# Reshaping a nanobody against an archaeal HD domain protein

The target was an HD domain-containing protein from Archaea.

Target sequence: MNKRCEEVLRRYFAEVPFIIEKACELAESMLGEGSHGLSHTIRVLDLALQIGRVEGANLEVLALAAILHDIARPLEDKGRIKDHAQEGARIVRSFLSKLRYPHVDEVAHAIEAHRFSTNIEPRTLEAKILSDADKIDALGAIGIARVFMYAGEKGRSIEDSIKHFEEKILRLKDLMYTETGKRIAQERHKIVEEFVNILKKELI

Starting nanobody: QVQLVETGGGLVQPGGSLRLSCTASGFTSSIIAETWYRQAPGKQRELVAVIITMIDYTNYTDSVRGRFTISRDNTKNMVYLQMNSLKPEDTAVYYCNVNSGSSWGQGTQVTVSS

Folding the sequences together gives this model.
């Protein structure tokens, strides 16, 4: 099991379940570096479990969904739009079923419903929390850093990154499902808003 | 310590074929997923193909779909990438990976030039 995955999980589980260890191994095999790499997945895992503990979620289902939510992201088609949440859910259904996990559908649903671009509403507390945690990682100081990492990857200008903040990132606080998610998102939103205002002044 | 050795690269004309091979040794856990990545000069390493044998799953990036085939020989513990209809855009160093994104071999150079 990946050491970073283990470090987070031991804050929430006295003994890490075998199924979660296998999920971490699958995620490590499929995810690389970058703005949507393994580091993002580990932060989403920690955020999701923080929220889930407060909101009373099934932490095992939530951990599996968080660890596995982006595993299909590296298969993203340049020049075509693919629903990587649905492909990820398909892989996860097969993987967890082969390991005889009893709550496969709850994990897969959370993954299917976590993306902005899907029209699938989260129906469970765990799906709502994963959606919140994923959006929260786009906020705060880490969210700012991720935008510019992506800009470097794609050749995006600072000005285009400001548009991205205004069109998407600064709207994320209003898309939270849980009360805990709303509180965290509001705190992180203030950091992004202040950064963008200052950045716009310095570009003059 | 995991050791990965990629072979089968070379210089080929557009439309040609190459077969890449990967041998892996020194791993201490079961293999869950095996992947091929590539890295062109000045670019990040990108996923090309994945195989997850336990669930009979293979997949590819769209740029190679229908042209490349990932496969595994369980008796030899070898992973292959069959590359057909090669294009200049496929020029890169190709790497295999098993169970870890942190252990990389030297890679094998593929150059497609007219």
């Amino acid at each position: 099991m990946n050491k970073r995955c283990e470090e987070v999980l031991r804050r929430y589980f006295a003994e890490v379940p075998f199924i979660i260890e296998k999920a971490c191994e699958l995620a490590e095999s499929m995810l690389g570096e970058g703005s949507h790499g393994l580091s993002h997945t580990i932060r989403v895992l920690d955020l999701a479990l923080q929220i889930g503990r407060v909101e009373g979620a099934n932490l095992e289902v939530l951990a599996l969904a968080a660890i596995l939510h982006d595993i299909a992201r590296p298969l993203e088609d340049k020049g075509r739009i693919k629903d990587h949440a649905q492909e990820g859910a398909r892989i996860v259904r097969s993987f967890l079923s082969k390991l005889r996990y009893p709550h496969v559908d709850e994990v897969a649903h959370a993954i299917e419903a976590h993306r902005f671009s899907t029209n699938i509403e989260p129906r469970t507390l765990e799906a709502k929390i994963l959606s919140d945690a994923d959006k929260i990682d786009a906020l705060g100081a880490i969210g700012i850093a991720r935008v510019f990492m992506y800009a470097g990857e794609k050749g995006r200008s600072i000005e285009d990154s400001i548009k991205h903040f205004e069109e998407k990132i600064l709207r994320l606080k209003d898309l939270m499902y849980t009360e805990t998610g709303k509180r965290i998102a509001q705190e992180r939103h203030k950091i992004v808003e202040e950064f963008v205002n200052i950045l716009k002044k310095e570009l003059i | 310590q995991v050791q990965l050795v990629e072979t089968g690269g070379g210089l080929v004309q557009p439309g040609g074929s190459l077969r890449l091979s990967c041998t892996a040794s020194g791993f201490t856990s079961s293999i869950i997923a095996e992947t091929w990545y590539r890295q062109a000069p000045g670019k990040q390493r990108e996923l090309v193909a994945v195989i997850i044998t336990m669930i009979d799953y293979t997949n590819y990036t769209d740029s190679v779909r229908g042209r490349f085939t990932i496969s595994r020989d369980n008796t030899k513990n070898m992973v292959y990438l069959q590359m057909n209809s090669l294009k200049p855009e496929d020029t890169a160093v190709y790497y295999c990976n098993v169970n870890s994104g942190s252990s990389w071999g030297q890679g094998t150079q593929v150059t497609v030039s007219s």

All structures and outcomes here were computed from modeled interfaces rather than measured. Residues are numbered sequentially along each chain, not by an antibody scheme.

The starting design sat mainly on helices. In CDR1, I32 lay against target E25, L26 and F95. From CDR2, I52 met target M30, M54 met F95 and K98, and I55 met S94, while Y57 and N59 both hydrogen-bonded to target E87. The framework also took part: L47 rested on target P74 and L75, Q44 touched E153, and D62 formed a salt bridge with R80 while sitting near the like-charged D77. This design was the first baseline, and each mutant was built on the best design so far.

## 1. I32R and S100P

Together, I32R in CDR1 and S100P in CDR3 produced tighter predicted binding. The pose shifted, and R32 only grazed target S29, while binder I31 took over contact with target L26 and F95 and also reached K22. P100 settled against target E28 and S29, which the serine had only brushed. Proline may have stiffened the loop usefully, but neither substitution was tested alone. Both entered the baseline.

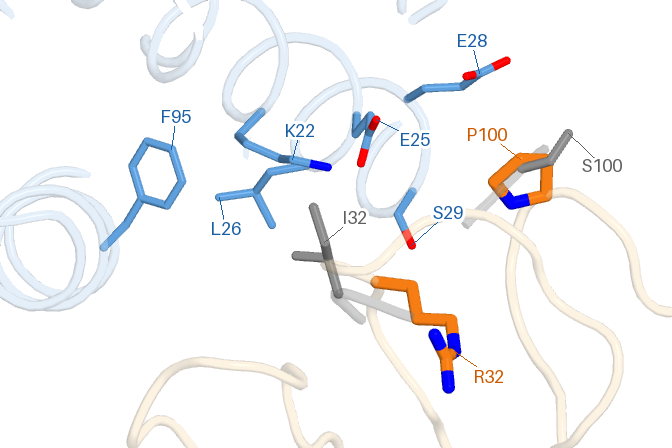
I32R and S100P near target K22, E25, L26, E28, S29 and F95, with old side chains gray, new ones orange and target residues blue. These views use one predicted model apiece and draw its polar contacts as dashes; the description keeps to bonds found in a majority of the models.

## 2. D56S and P100F

Next to the baseline, the mutant with D56S in CDR2 and P100F was predicted to bind about equally well. S56 made a backbone hydrogen bond with target S94. F100 left target E28 and S29 for M30, P74, L75 and K78, while binder A33 and N99 lost their backbone hydrogen bonds with target S29. Gains and losses may have canceled, and neither substitution was kept.

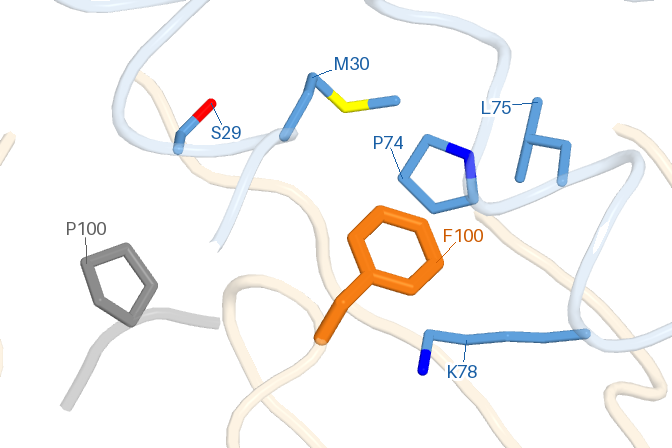
P100F among target S29, M30, P74, L75 and K78, with the old binder laid onto the new pose.

## 3. V50S

The model suggested that V50S, in CDR2, left affinity lower than before. Valine had only skimmed target L75, and serine made no steady contact. Binder I52 also lost target L26 and I91, so the valine may have supported neighboring packing in a way a small polar residue could not. V50 stayed.

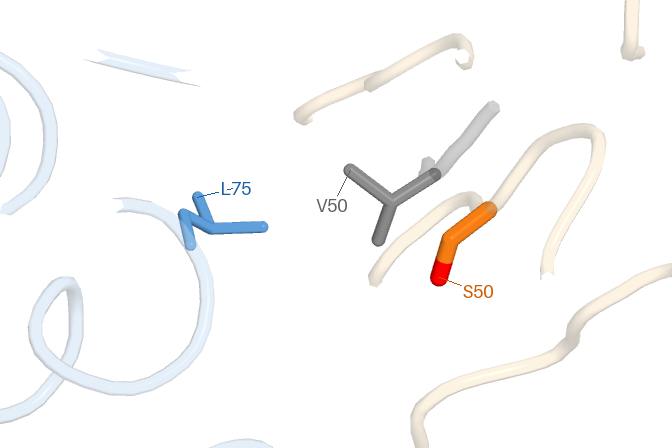
V50S beside target L75.

## 4. P100Y

Introducing P100Y lowered predicted binding. Much like phenylalanine, tyrosine abandoned target E28 and S29 for M30, P74 and K78. Binder A33 again lost its bond to target S29, and binder I31 came off K22 and F95. Both aromatics seemed to trade away existing contacts, here without enough in return. Proline was retained.

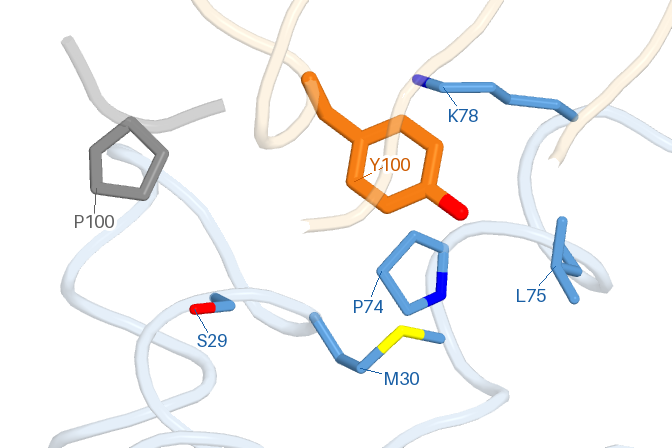
P100Y among target S29, M30, P74, L75 and K78, with the old binder laid onto the new pose.

## 5. Y57N

The Y57N mutant was dropped, with far worse predicted binding. This CDR2 tyrosine had hydrogen-bonded to target E87 and lain against E87, R90 and I91. Asparagine bonded to target S94 instead, and the pose moved. It apparently lacked the reach and broad surface to do the tyrosine's two jobs.

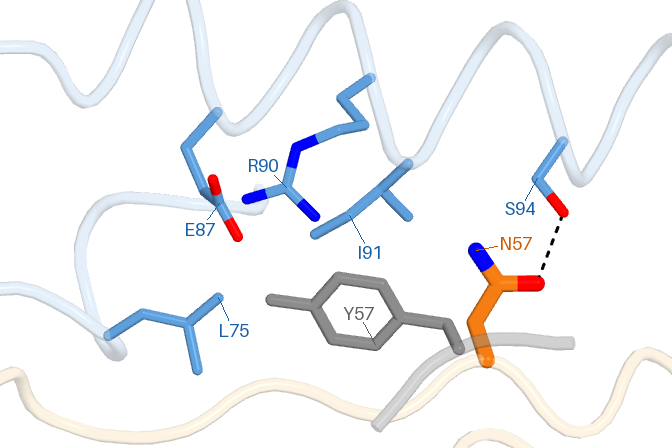
Y57N near target L75, E87, R90, I91 and S94.

## 6. Y57G

Following Y57G, predicted binding was sharply reduced. The model could not place this mutant with confidence, so its contacts could not be read. Glycine offers neither ring nor hydroxyl, and together with the asparagine result this suggested that Y57 anchored the binder at target E87 and I91. The tyrosine stayed.

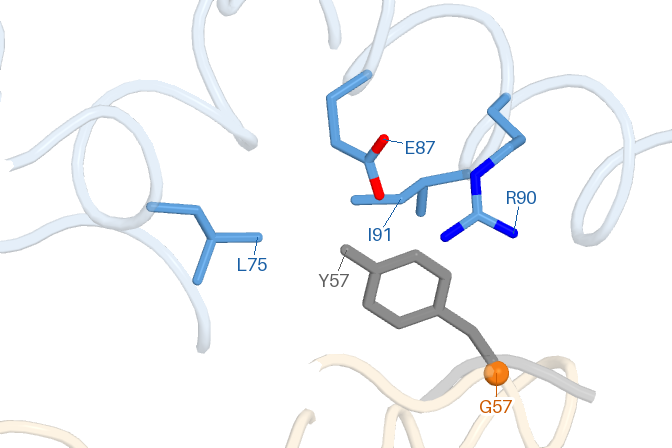
Y57G near target L75, E87, R90 and I91, with the mutant laid onto the earlier design's pose.

## 7. S29D and I52F

What binder substitutions S29D in CDR1 and I52F in CDR2 produced was much weaker predicted binding. No reliable pose emerged. The serine had been just within reach of target E25, where aspartate might be repelled. I52 had fitted against target L26, M30 and I91, where phenylalanine might be too bulky. Either could have been responsible, and both were discarded.

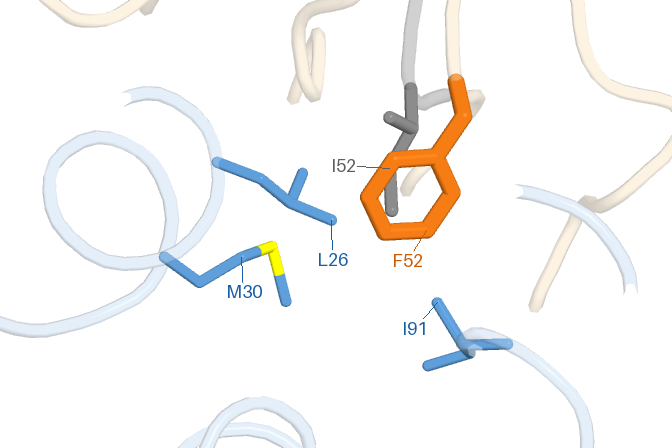
I52F beside target L26, M30 and I91.

## 8. G101S

Compared with the baseline, the G101S mutant was predicted to bind better. The CDR3 glycine had made no lasting contact, whereas serine nestled against target G32 and L38. Binder P100 gained target L31 and G32, and R32 closed on target S29, although binder I31 lost L26. A small side chain seemed to help seat CDR3 on this target loop. S101 was carried forward.

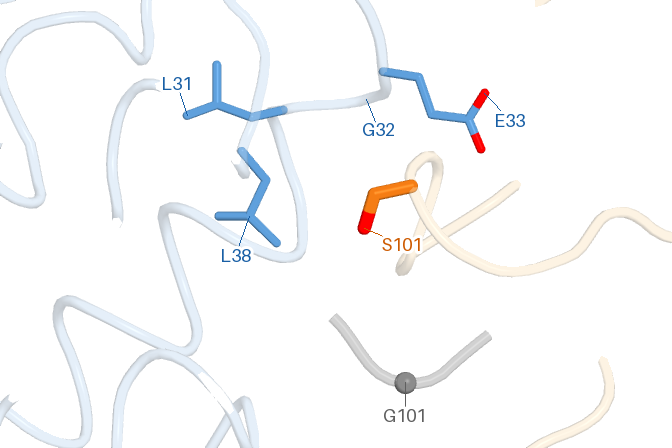
G101S near target L31, G32, E33 and L38, with the old binder laid onto the new pose.

## 9. M54F

In the model, M54F in CDR2 left affinity higher than before. Methionine had by then been packing only on target K98. Phenylalanine covered F95, K98 and L99 and added a backbone hydrogen bond to K98, while binder I55 also gained target F95. The flat ring probably suited this patch of hydrophobic side chains and lysine stem. F54 joined the baseline.

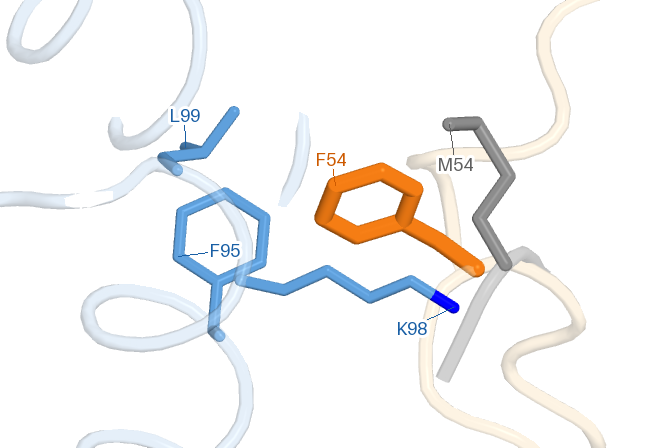
M54F against target F95, K98 and L99.

## 10. P100L

Introducing P100L greatly lowered predicted binding. Proline had fitted against target S29, L31 and G32; leucine kept only L31 and reached toward P74 as the pose shifted. Binder R32, which in this baseline packed on target E25 and S29 and formed a salt bridge with E28, lost those contacts. Like the aromatics, leucine seemed to draw this position away from target S29. It was rejected.

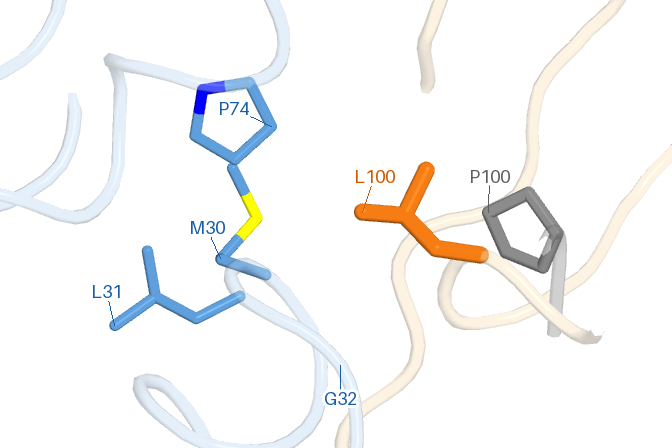
P100L near target M30, L31, G32 and P74, with the old binder laid onto the new pose.

## 11. N99R

The N99R mutant was set aside, as it was predicted to bind far worse. The CDR3 asparagine had hydrogen-bonded to target E28. Arginine might seem a natural partner for that glutamate, but it lay along target S29, L31 and G32 instead. The pose changed and binder R32 lost its own salt bridge, suggesting that the shorter, neutral side chain fitted better.

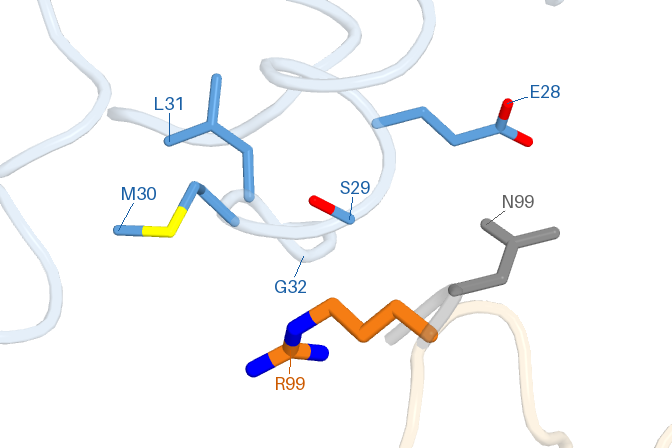
N99R near target E28, S29, M30, L31 and G32.

## 12. I55Y

Following I55Y in CDR2, modeled binding was greatly reduced. Isoleucine had packed on target I91, S94 and F95. Tyrosine kept S94 and hydrogen-bonded to the I91 backbone, but both it and binder F54 lost target F95, and the R32 salt bridge disappeared. The new bond was apparently poor compensation for hydrophobic packing, and I55 stayed.

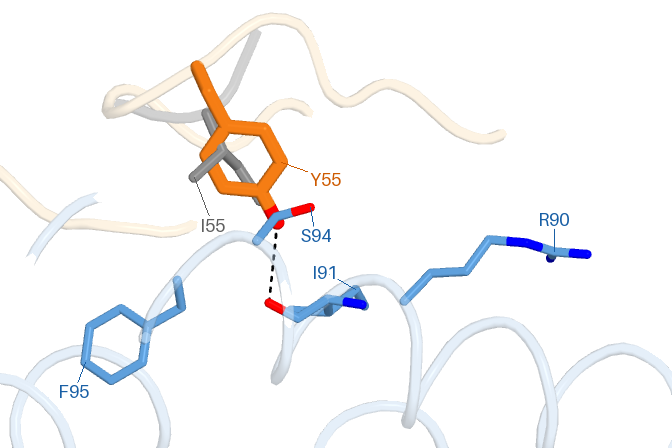
I55Y near target R90, I91, S94 and F95.

## 13. S29P and V50M

Binder substitutions S29P and V50M together produced much weaker predicted binding. Proline gave up the serine's faint contact with target E25, while methionine reached further than valine to pack on target M30 and L75. The binder shifted, its L47 lost target P74, and R32 left E25 and E28. Crowding or an altered CDR1 backbone could explain this; neither substitution was kept.

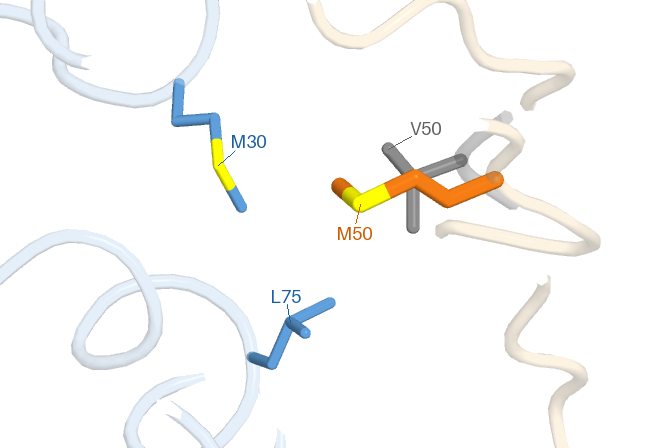
V50M beside target M30 and L75.

## 14. N59T and S101I

Against the baseline, the mutant with N59T in CDR2 and S101I was predicted to bind far worse. T59 preserved the hydrogen bond to target E87 and added packing on L75. I101 lost the serine's hold on target G32 and L38, and the R32 salt bridge went too. The contacts pointed toward isoleucine being too large, though the two effects could not be separated. Both were discarded.

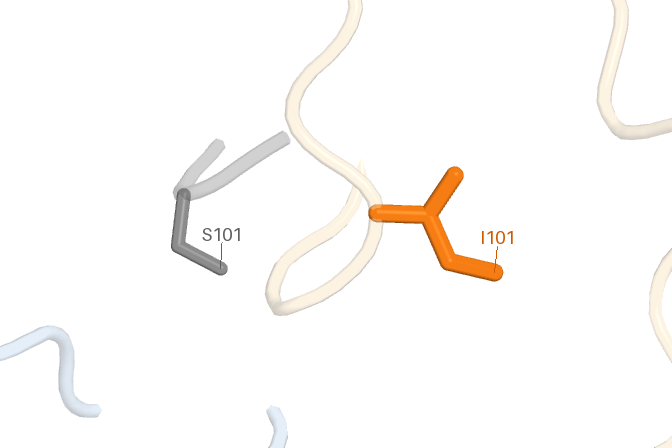
S101I, with the old binder laid onto the new pose and no target residue close enough to be drawn.

## 15. A33V

The model suggested that A33V, in CDR1, left affinity far lower than before. Valine still packed on target S29 and M30, but the alanine's backbone hydrogen bond with target S29 was gone. As the pose moved, binder I31 lost target F95 and R32 lost E25 and E28. The branched side chain probably held the loop too far off the helix, and A33 remained.

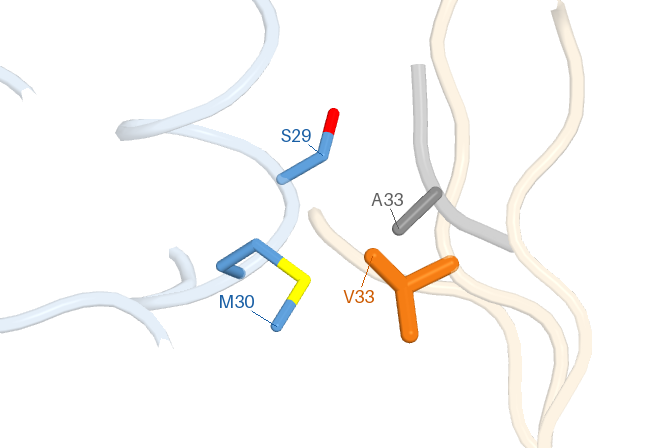
A33V against target S29 and M30.

## 16. V98Y

Introducing V98Y in CDR3 left predicted binding essentially intact. Tyrosine, like valine, made only glancing contact with target E28 and S29. Binder D62 picked up target R80 and S101 picked up E33, to no clear benefit. The position seemed peripheral enough to tolerate a ring, and the baseline stood.

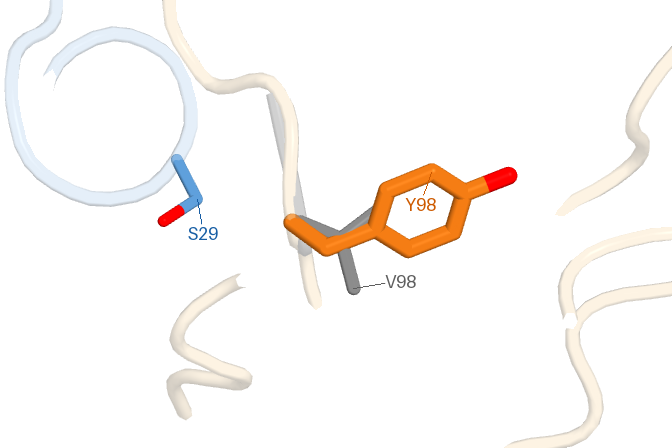
V98Y near target S29.

## 17. V50L

The V50L mutant was rejected, with far worse predicted binding. Leucine only brushed target M30 and L75, little different from valine, yet binder R32 lost target E25, E28 and S29. The local contacts did not explain so large a drop. Since serine had also fared worse, valine's size and shape may have mattered for positioning its neighbors.

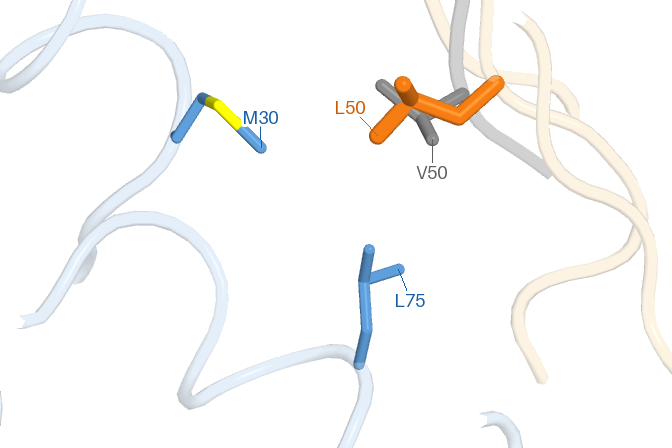
V50L beside target M30 and L75.

## The best design

The best design was the mutant from trial 9, carrying I32R, M54F, S100P and G101S. It was predicted to bind far better than the start, with a confidently modeled interface.

Final sequence: QVQLVETGGGLVQPGGSLRLSCTASGFTSSIRAETWYRQAPGKQRELVAVIITFIDYTNYTDSVRGRFTISRDNTKNMVYLQMNSLKPEDTAVYYCNVNPSSSWGQGTQVTVSS

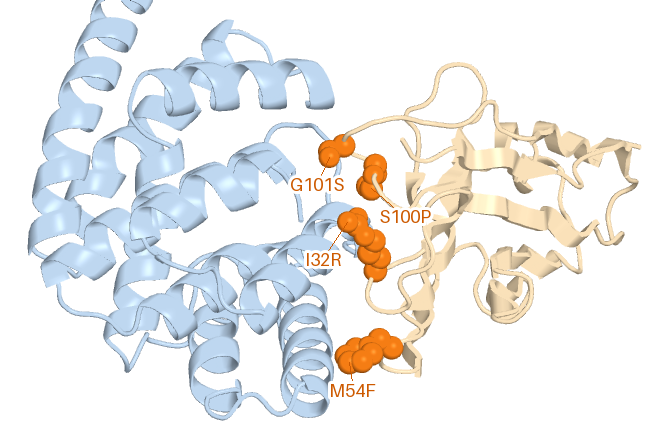
The whole final complex, with the target pale blue, the binder pale orange and side chains that differ from the start as orange spheres.

## What this target wants

The predictions favored hydrophobic packing from CDR2: an aromatic at binder position 54 over target F95, K98 and L99, with isoleucines at 52 and 55 covering target L26, M30, I91, S94 and F95. Tyrosine at 57 supplied both packing and a hydrogen bond to target E87, alongside N59. Binder I31 on target K22 and F95, and framework L47 on P74 and L75, extended the footprint.

Around target E28 to G32, they favored compact residues: alanine at binder position 33, asparagine at 99, proline at 100 and serine at 101. Binder R32 paired with target E28, and that salt bridge vanished in many poorer mutants, though its loss may have been a symptom of altered seating rather than the cause.

The predictions argued against shrinking Y57, replacing V50, or adding bulk at binder positions 33, 55, 99 and 100. Larger side chains often found new contacts at the expense of established ones, and the clear modeled gain from a ring came at position 54, where a hydrophobic surface lay within reach.